The target is an NYN domain-containing protein from a Candidatus Aminicenantes bacterium.

Target sequence: MPYLIDGNNLIGSVSDFSQHDPRSRRDLLGQLWLFQRTTRSRLAVVFDGPDDPELMAECRQWPKFELYFARPGEKADEVLLALIQKSKQPGTIILVTSDRELQAKGRLKGVKLLTSQEFARRLKKILKEKRKARELYKPRFAASPLETKIWLETLTKK

Starting binder sequence: GYSERLEILFERLGLSPDDVEDLVAAMEFIFQLLENYAKENPDVLRRRPGLYRRVKDRIDAFSAYAEVNDVDFLAAAIERVLDDMDAIVNA

The predicted pose of the binder on its target:
Amino acid sequence: MPYLIDGNNLIGSVSDFSQHDPRSRRDLLGQLWLFQRTTRSRLAVVFDGPDDPELMAECRQWPKFELYFARPGEKADEVLLALIQKSKQPGTIILVTSDRELQAKGRLKGVKLLTSQEFARRLKKILKEKRKARELYKPRFAASPLETKIWLETLTKK
Amino acid sequence: GYSERLEILFERLGLSPDDVEDLVAAMEFIFQLLENYAKENPDVLRRRPGLYRRVKDRIDAFSAYAEVNDVDFLAAAIERVLDDMDAIVNA
């Protein structure tokens, strides 16, 4: 069951940084990759342009994960609607957006809808479960308060 | 190549940068250092709440990066975490 994600709309629900900040896109894609590996669902994520060749190259390695950027003169919602139009089974698509106009157009094409806030809550739940699982592992290495200070002096200065 | 700080980490912990499990262990150790720092410096959430959360979320997602089995990608992700920790610790 594929997730089709309005990336610019979602980014505000999962990041404290501007949707135009390249670090925000990288952070979102990392969390979406975790979502994909946990749920095994296909994902396609669409952003407004310009494209980011480095991010595209990284995501190309990720199975069942597609990253799209709108071309010059094109908007992300046009790419999203085109991807829906290409589908032979639009009723299996879950369109993730809180943009009401895009929701209405998607509904007319027969997709399921999920708001960005609802998807962000599912993503946060997965992150919490991964954090809980990691906390159950006994650390392979331990650092005392003094050792921590020494390590941070080494690791956080150039 | 890796940064000098990361090479020091690998050397002192006896870790191989060519071993995915060792890269995961390095990230887990770095996370422990961040948590220890936050315990000693409880105002870090007030100063840099968004940055601190970003670092924690990136660490939580790191295991999914390890499934790609690409040591250069994993090492780059570790370096980005260290840069953000530098911003938290030395702000």

All structures and outcomes here were computed, not measured, and real binding may differ.

## Mutant 1

Changing Arg12 to Gly in binder helix 1 decreased predicted affinity. The arginine had rested against target Trp151, and without it the binder could not be placed reliably. Glycine probably left the indole ring less covered and may have loosened the helix. The starting design remained the incumbent.

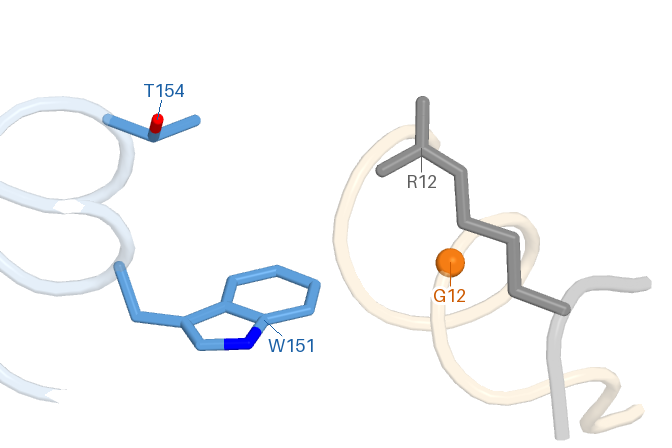
Arg12 to Gly with target Trp151 and Thr154, showing the old side chain in gray, the new in orange and target residues in blue. These views use one predicted model apiece and draw its polar contacts as dashes; some don't hold up in repeat predictions, and the text doesn't count them.

## Mutant 2

With Asp22 to Leu, in binder helix 2, predicted binding was reduced. The aspartate had formed a salt bridge with Arg140 in a target loop, which uncharged leucine cannot do. That loss may explain why the mutant's docking was uncertain. It was set aside.

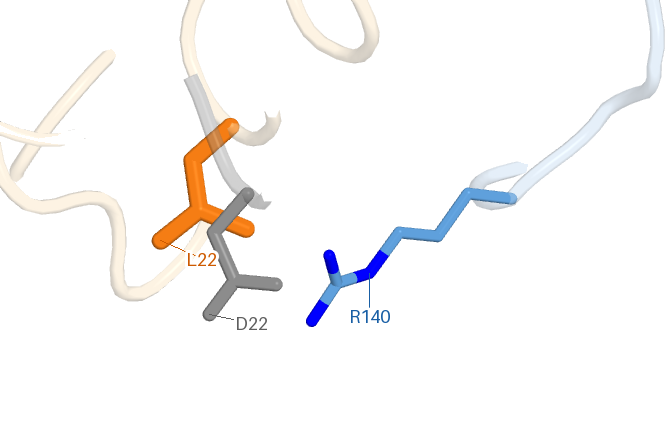
Asp22 to Leu, shown with target Arg140.

## Mutant 3

Leu33 to Trp, also in helix 2, decreased predicted affinity sharply. Leucine had fitted against target Thr148 and Trp151, whereas the mutant gave no dependable binding arrangement. The much larger indole probably crowded this site, and Leu33 was retained.

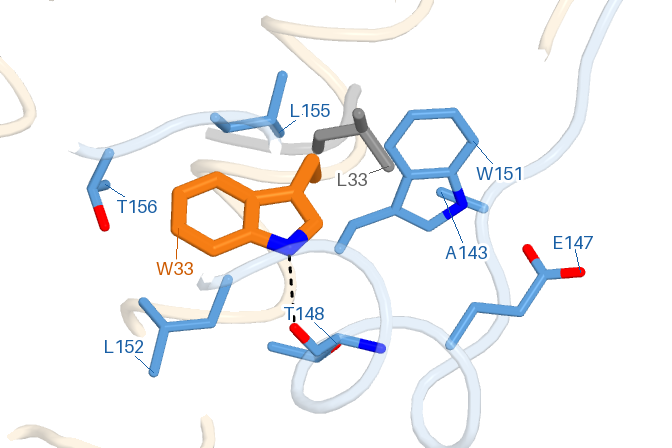
Leu33 to Trp amid target Ala143, Glu147, Thr148, Trp151, Leu152, Leu155 and Thr156.

## Mutant 4

Predicted binding was reduced by Leu15 to Tyr, in the binder loop after helix 1. Leucine had made a hydrophobic contact with target Phe141. Tyrosine can stack with aromatic rings, but the mutant's position was unresolved, suggesting that its longer, rigid side chain fitted poorly. The incumbent stood.

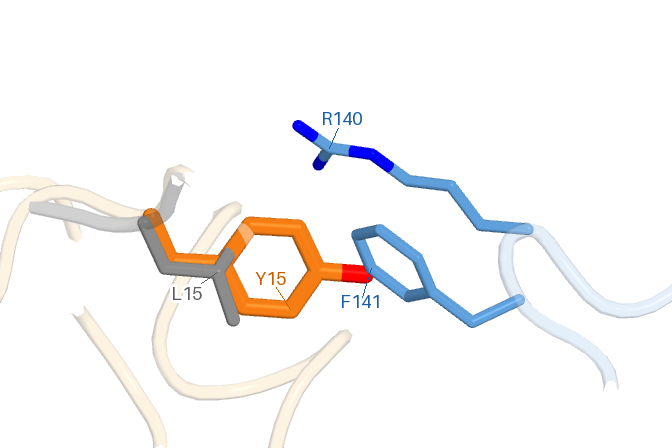
Leu15 to Tyr with target Arg140 and Phe141, the mutant overlaid on the earlier design's pose.

## Mutant 5

Ala76 to Arg, in binder helix 5, increased predicted affinity. Alanine had made no consistent contact with the target, while arginine reached Glu58 and formed a salt bridge. Binder Asp70 also gained a hydrogen bond to target Gln61. A long cationic side chain seemed to suit this acidic spot, and the mutant became the incumbent.

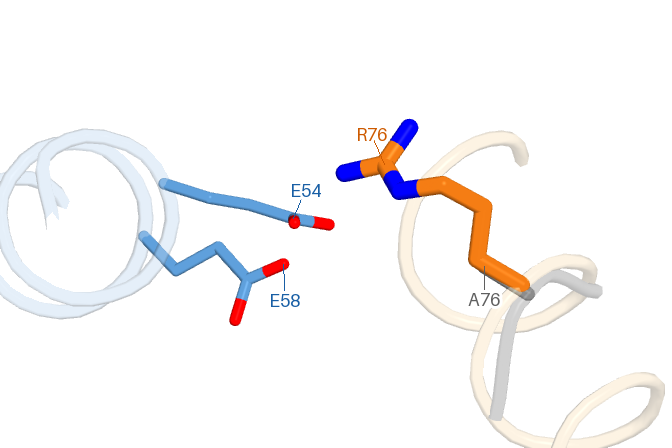
Ala76 to Arg, with target Glu54 and Glu58.

## Mutant 6

Substituting Leu15 to Ile greatly reduced predicted binding. In place of leucine's contact with target Phe141, there was no trustworthy placement of the binder. Isoleucine matches leucine in size and hydrophobicity but branches nearer the backbone. Together with the tyrosine result, this suggested that the loop depended on leucine's particular shape, which was kept.

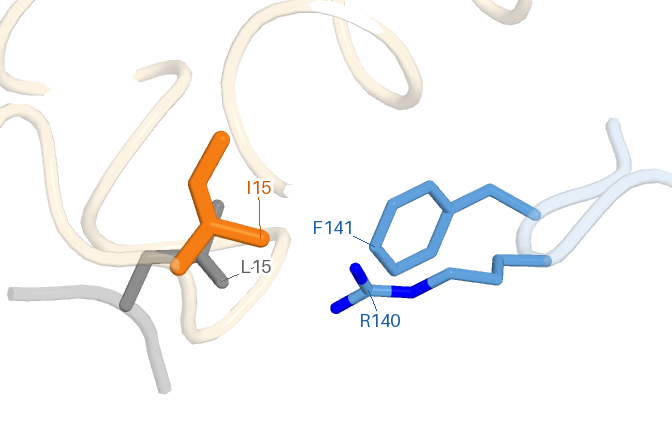
Leu15 to Ile beside target Arg140 and Phe141.

## Mutant 7

Asp22 to Gly caused a large decrease in predicted affinity. As with leucine here, the charge that paired with target Arg140 was removed and the complex became ill defined. The shared result pointed to the salt bridge, with glycine perhaps also destabilizing helix 2. Asp22 stayed.

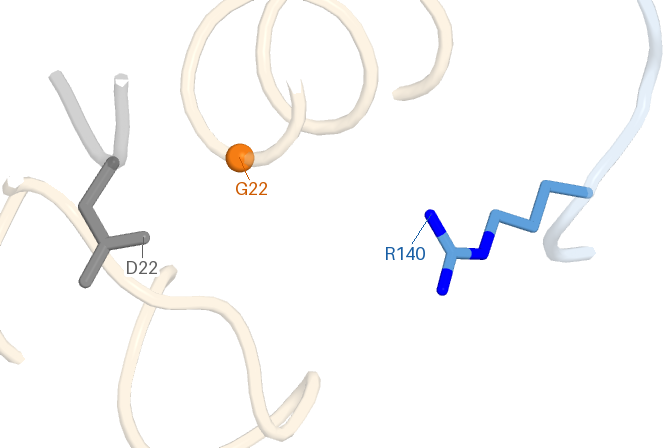
Asp22 to Gly, shown with target Arg140.

## Mutant 8

Predicted binding was greatly improved by Asp60 to Leu, in binder helix 4. Aspartate had formed salt bridges with target Arg131 and Arg134; leucine instead nestled against both and against Lys130. Elsewhere, binder Arg54 gained a hydrogen bond to the backbone of target Arg23 and lost its close packing with Asp27.

Lysine and arginine have long hydrocarbon stems, and covering them was plausibly worth more than ion pairs that compete with water. This mutant became the incumbent.

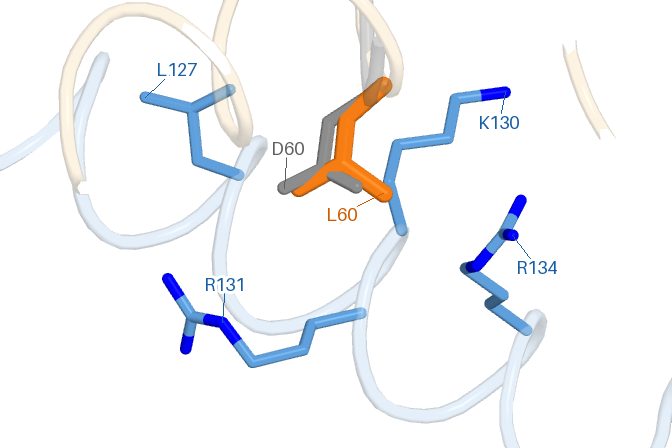
Asp60 to Leu among target Leu127, Lys130, Arg131 and Arg134.

## Mutant 9

Asp86 to Phe, in binder helix 5, decreased predicted affinity. Both side chains lay against target Thr156, so the ring found no new partner. Binder Asn90 lost its hydrogen bond to Thr156, and binder Arg54 reversed its recent shift. The target's lysine-rich C-terminus may prefer an acidic neighbor. The substitution was dropped.

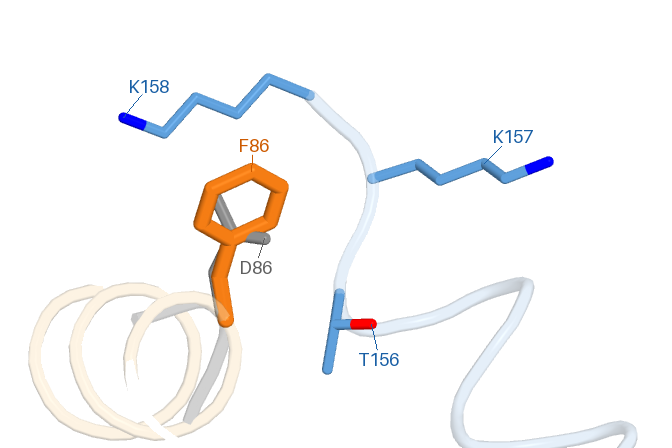
Asp86 to Phe, with target Thr156, Lys157 and Lys158.

## Mutant 10

After Asp57 to Glu, in helix 4, predicted affinity decreased steeply. Aspartate had sat against target Leu127, but glutamate only grazed Arg131. Binder Arg54 lost its salt bridge to target Asp21 and its hydrogen bond to the Arg23 backbone, though binder Phe73 gained contact with Trp62. With charge conserved, the extra length presumably disturbed the helix's seating. The incumbent was kept.

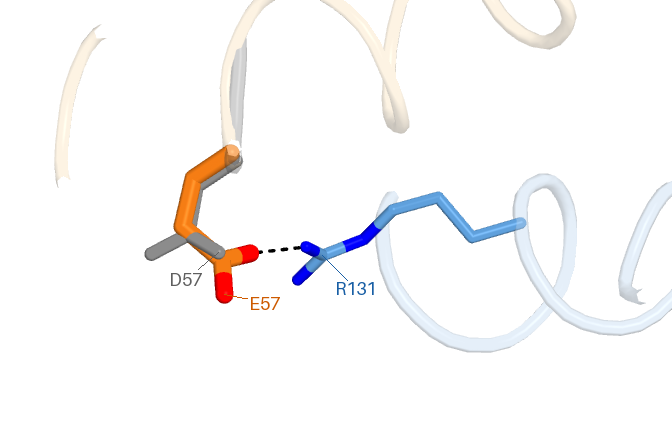
Asp57 to Glu with target Arg131, the old binder overlaid on the new pose.

## Mutant 11

Arg58 to Met, the next position along helix 4, reduced predicted binding. Arginine had formed a salt bridge with target Asp27. Methionine still touched that residue but offered no countercharge, the likely cost. Arg58 was retained.

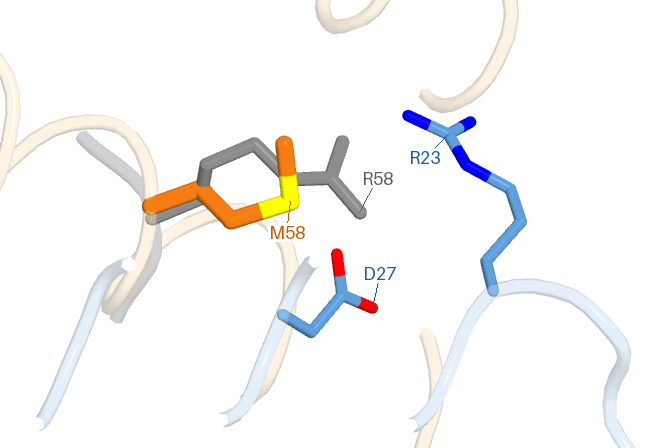
Arg58 to Met, with target Arg23 and Asp27.

## Mutant 12

Predicted affinity increased with Ser16 to Asp, in the binder loop after helix 1. Neither residue made a lasting target contact. Elsewhere, binder Glu35 gained a salt bridge to target Arg134 and binder Asn69 a hydrogen bond to Trp62, while the binder lost contacts from Leu60 to Arg134 and from Arg80 to Glu58. These distant changes did not clearly explain the gain. The mutant became the incumbent.

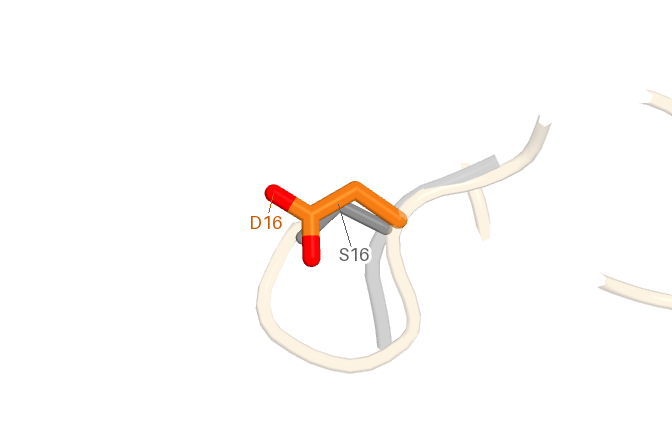
Ser16 to Asp, with no target residue near enough to draw.

## Mutant 13

Tyr65 to Leu, in binder helix 4, decreased predicted affinity. Tyrosine had spanned target Gly30, Trp33 and Trp62, whereas leucine reached only Trp62. Binder Asn69 lost its hydrogen bond to Trp62, although binder Arg54 gained contact with target Asp16. A broad ring probably covered this patch better, and Tyr65 stayed.

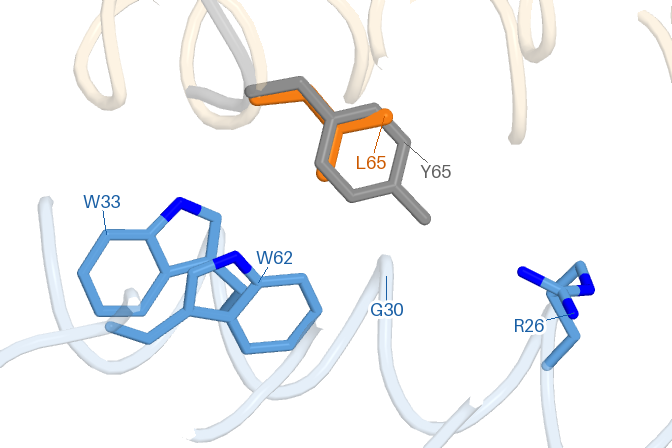
Tyr65 to Leu, with target Arg26, Gly30, Trp33 and Trp62.

## Mutant 14

Predicted binding was strongly reduced by Met85 to Phe, in binder helix 5. Methionine had only brushed target Leu152 and Thr156. Phenylalanine pressed against Leu152, while binder Val89 lost that contact, and binder Asp86 and Asn90 gained hydrogen bonds to the target Lys157 backbone. The ring may have pushed the helix out of place, but the contacts did not explain so large a decrease. The incumbent stood.

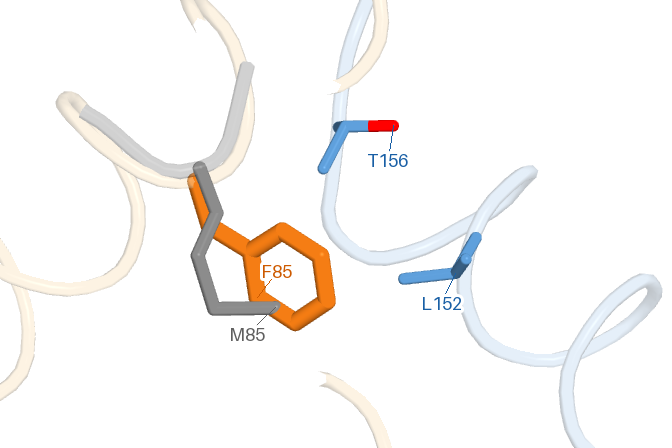
Met85 to Phe, with target Leu152 and Thr156.

## Mutant 15

Asp86 to Thr decreased predicted affinity substantially. Threonine kept the contact with target Thr156 but lacked the salt bridge that aspartate now made to Lys158. Among wider shifts, binder Glu35 and Arg54 lost salt bridges to target Arg134 and Asp21, respectively, while binder Arg80 regained one to Glu58. As with phenylalanine, removing the charge beside the target's terminal lysines was a plausible cause. Asp86 was kept.

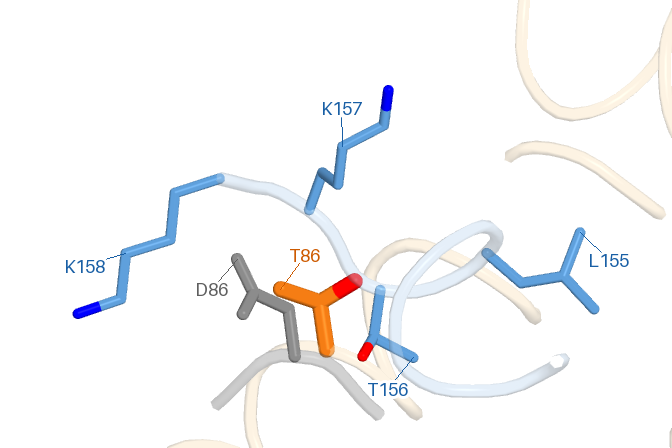
Asp86 to Thr, with target Leu155, Thr156, Lys157 and Lys158.

## Mutant 16

With Arg54 to Glu, in binder helix 4, predicted binding was greatly reduced. Arginine had formed salt bridges with target Asp21 and Asp27 and hydrogen bonds with Ser24 and the Arg23 backbone. Glutamate hydrogen-bonded to target Ser15 and the backbone of Asp16 and Phe17, but brought negative charge next to Asp27. Binder Arg58 lost its own bridge to Asp27, and binder Leu60 and Ser63 lost contact with Lys130. Charge reversal likely unsettled the helix, and the mutant was discarded.

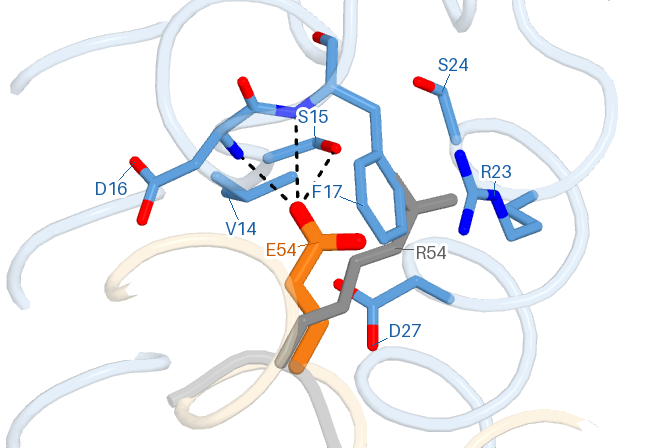
Arg54 to Glu among target Val14, Ser15, Asp16, Phe17, Arg23, Ser24 and Asp27.

## Final design

The best design carried Ala76 to Arg, Asp60 to Leu and Ser16 to Asp. Its predicted binding was greatly improved over the start, and its interface was modelled with confidence, although Arg76 no longer showed the salt bridge to target Glu58.

Final sequence: GYSERLEILFERLGLDPDDVEDLVAAMEFIFQLLENYAKENPDVLRRRPGLYRRVKDRILAFSAYAEVNDVDFLARAIERVLDDMDAIVNA

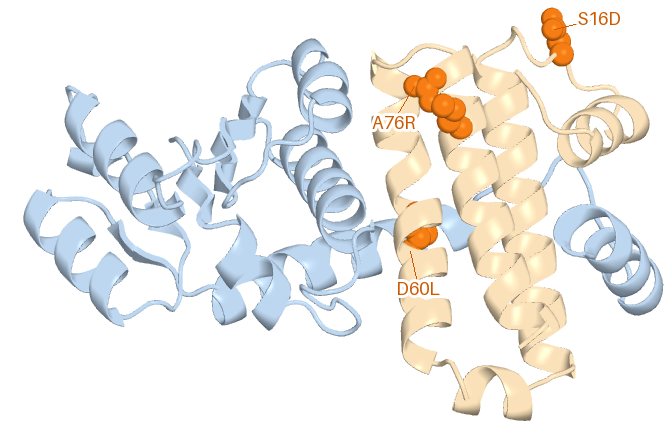
The final complex, with the target in pale blue, the binder in pale orange and side chains that differ from the start as orange spheres.

## What the predictions favored

Around target Phe141 and Trp151, the predictions favored closely fitted side chains on the binder: Leu15, Leu33 and Arg12. Binder Leu9, Leu13 and Phe29 also covered this patch, and Gln32 and Asn36 hydrogen-bonded to the target loop's backbone, though these were not varied. Across target Gly30, Trp33 and Trp62, the aromatic Tyr65 was preferred.

The predictions also favored complementary charges: binder Arg54 and Arg58 at target Asp27, Arg76 near Glu58, Asp22 at Arg140 and Asp86 near Lys158. Binder position 60 was the exception, where leucine against the stems of target Lys130 and Arg131 outperformed an acid. Aspartate was preferred at binder position 16 for unclear reasons.

The changes to avoid, by these predictions, were neutralizing or reversing those paired charges, introducing glycine at helical contacts, and placing bulky rings at binder positions 15, 33, 85 or 86. Even the conservative Leu15 to Ile and Asp57 to Glu were heavily penalized, suggesting that this target required matching shape as well as chemistry.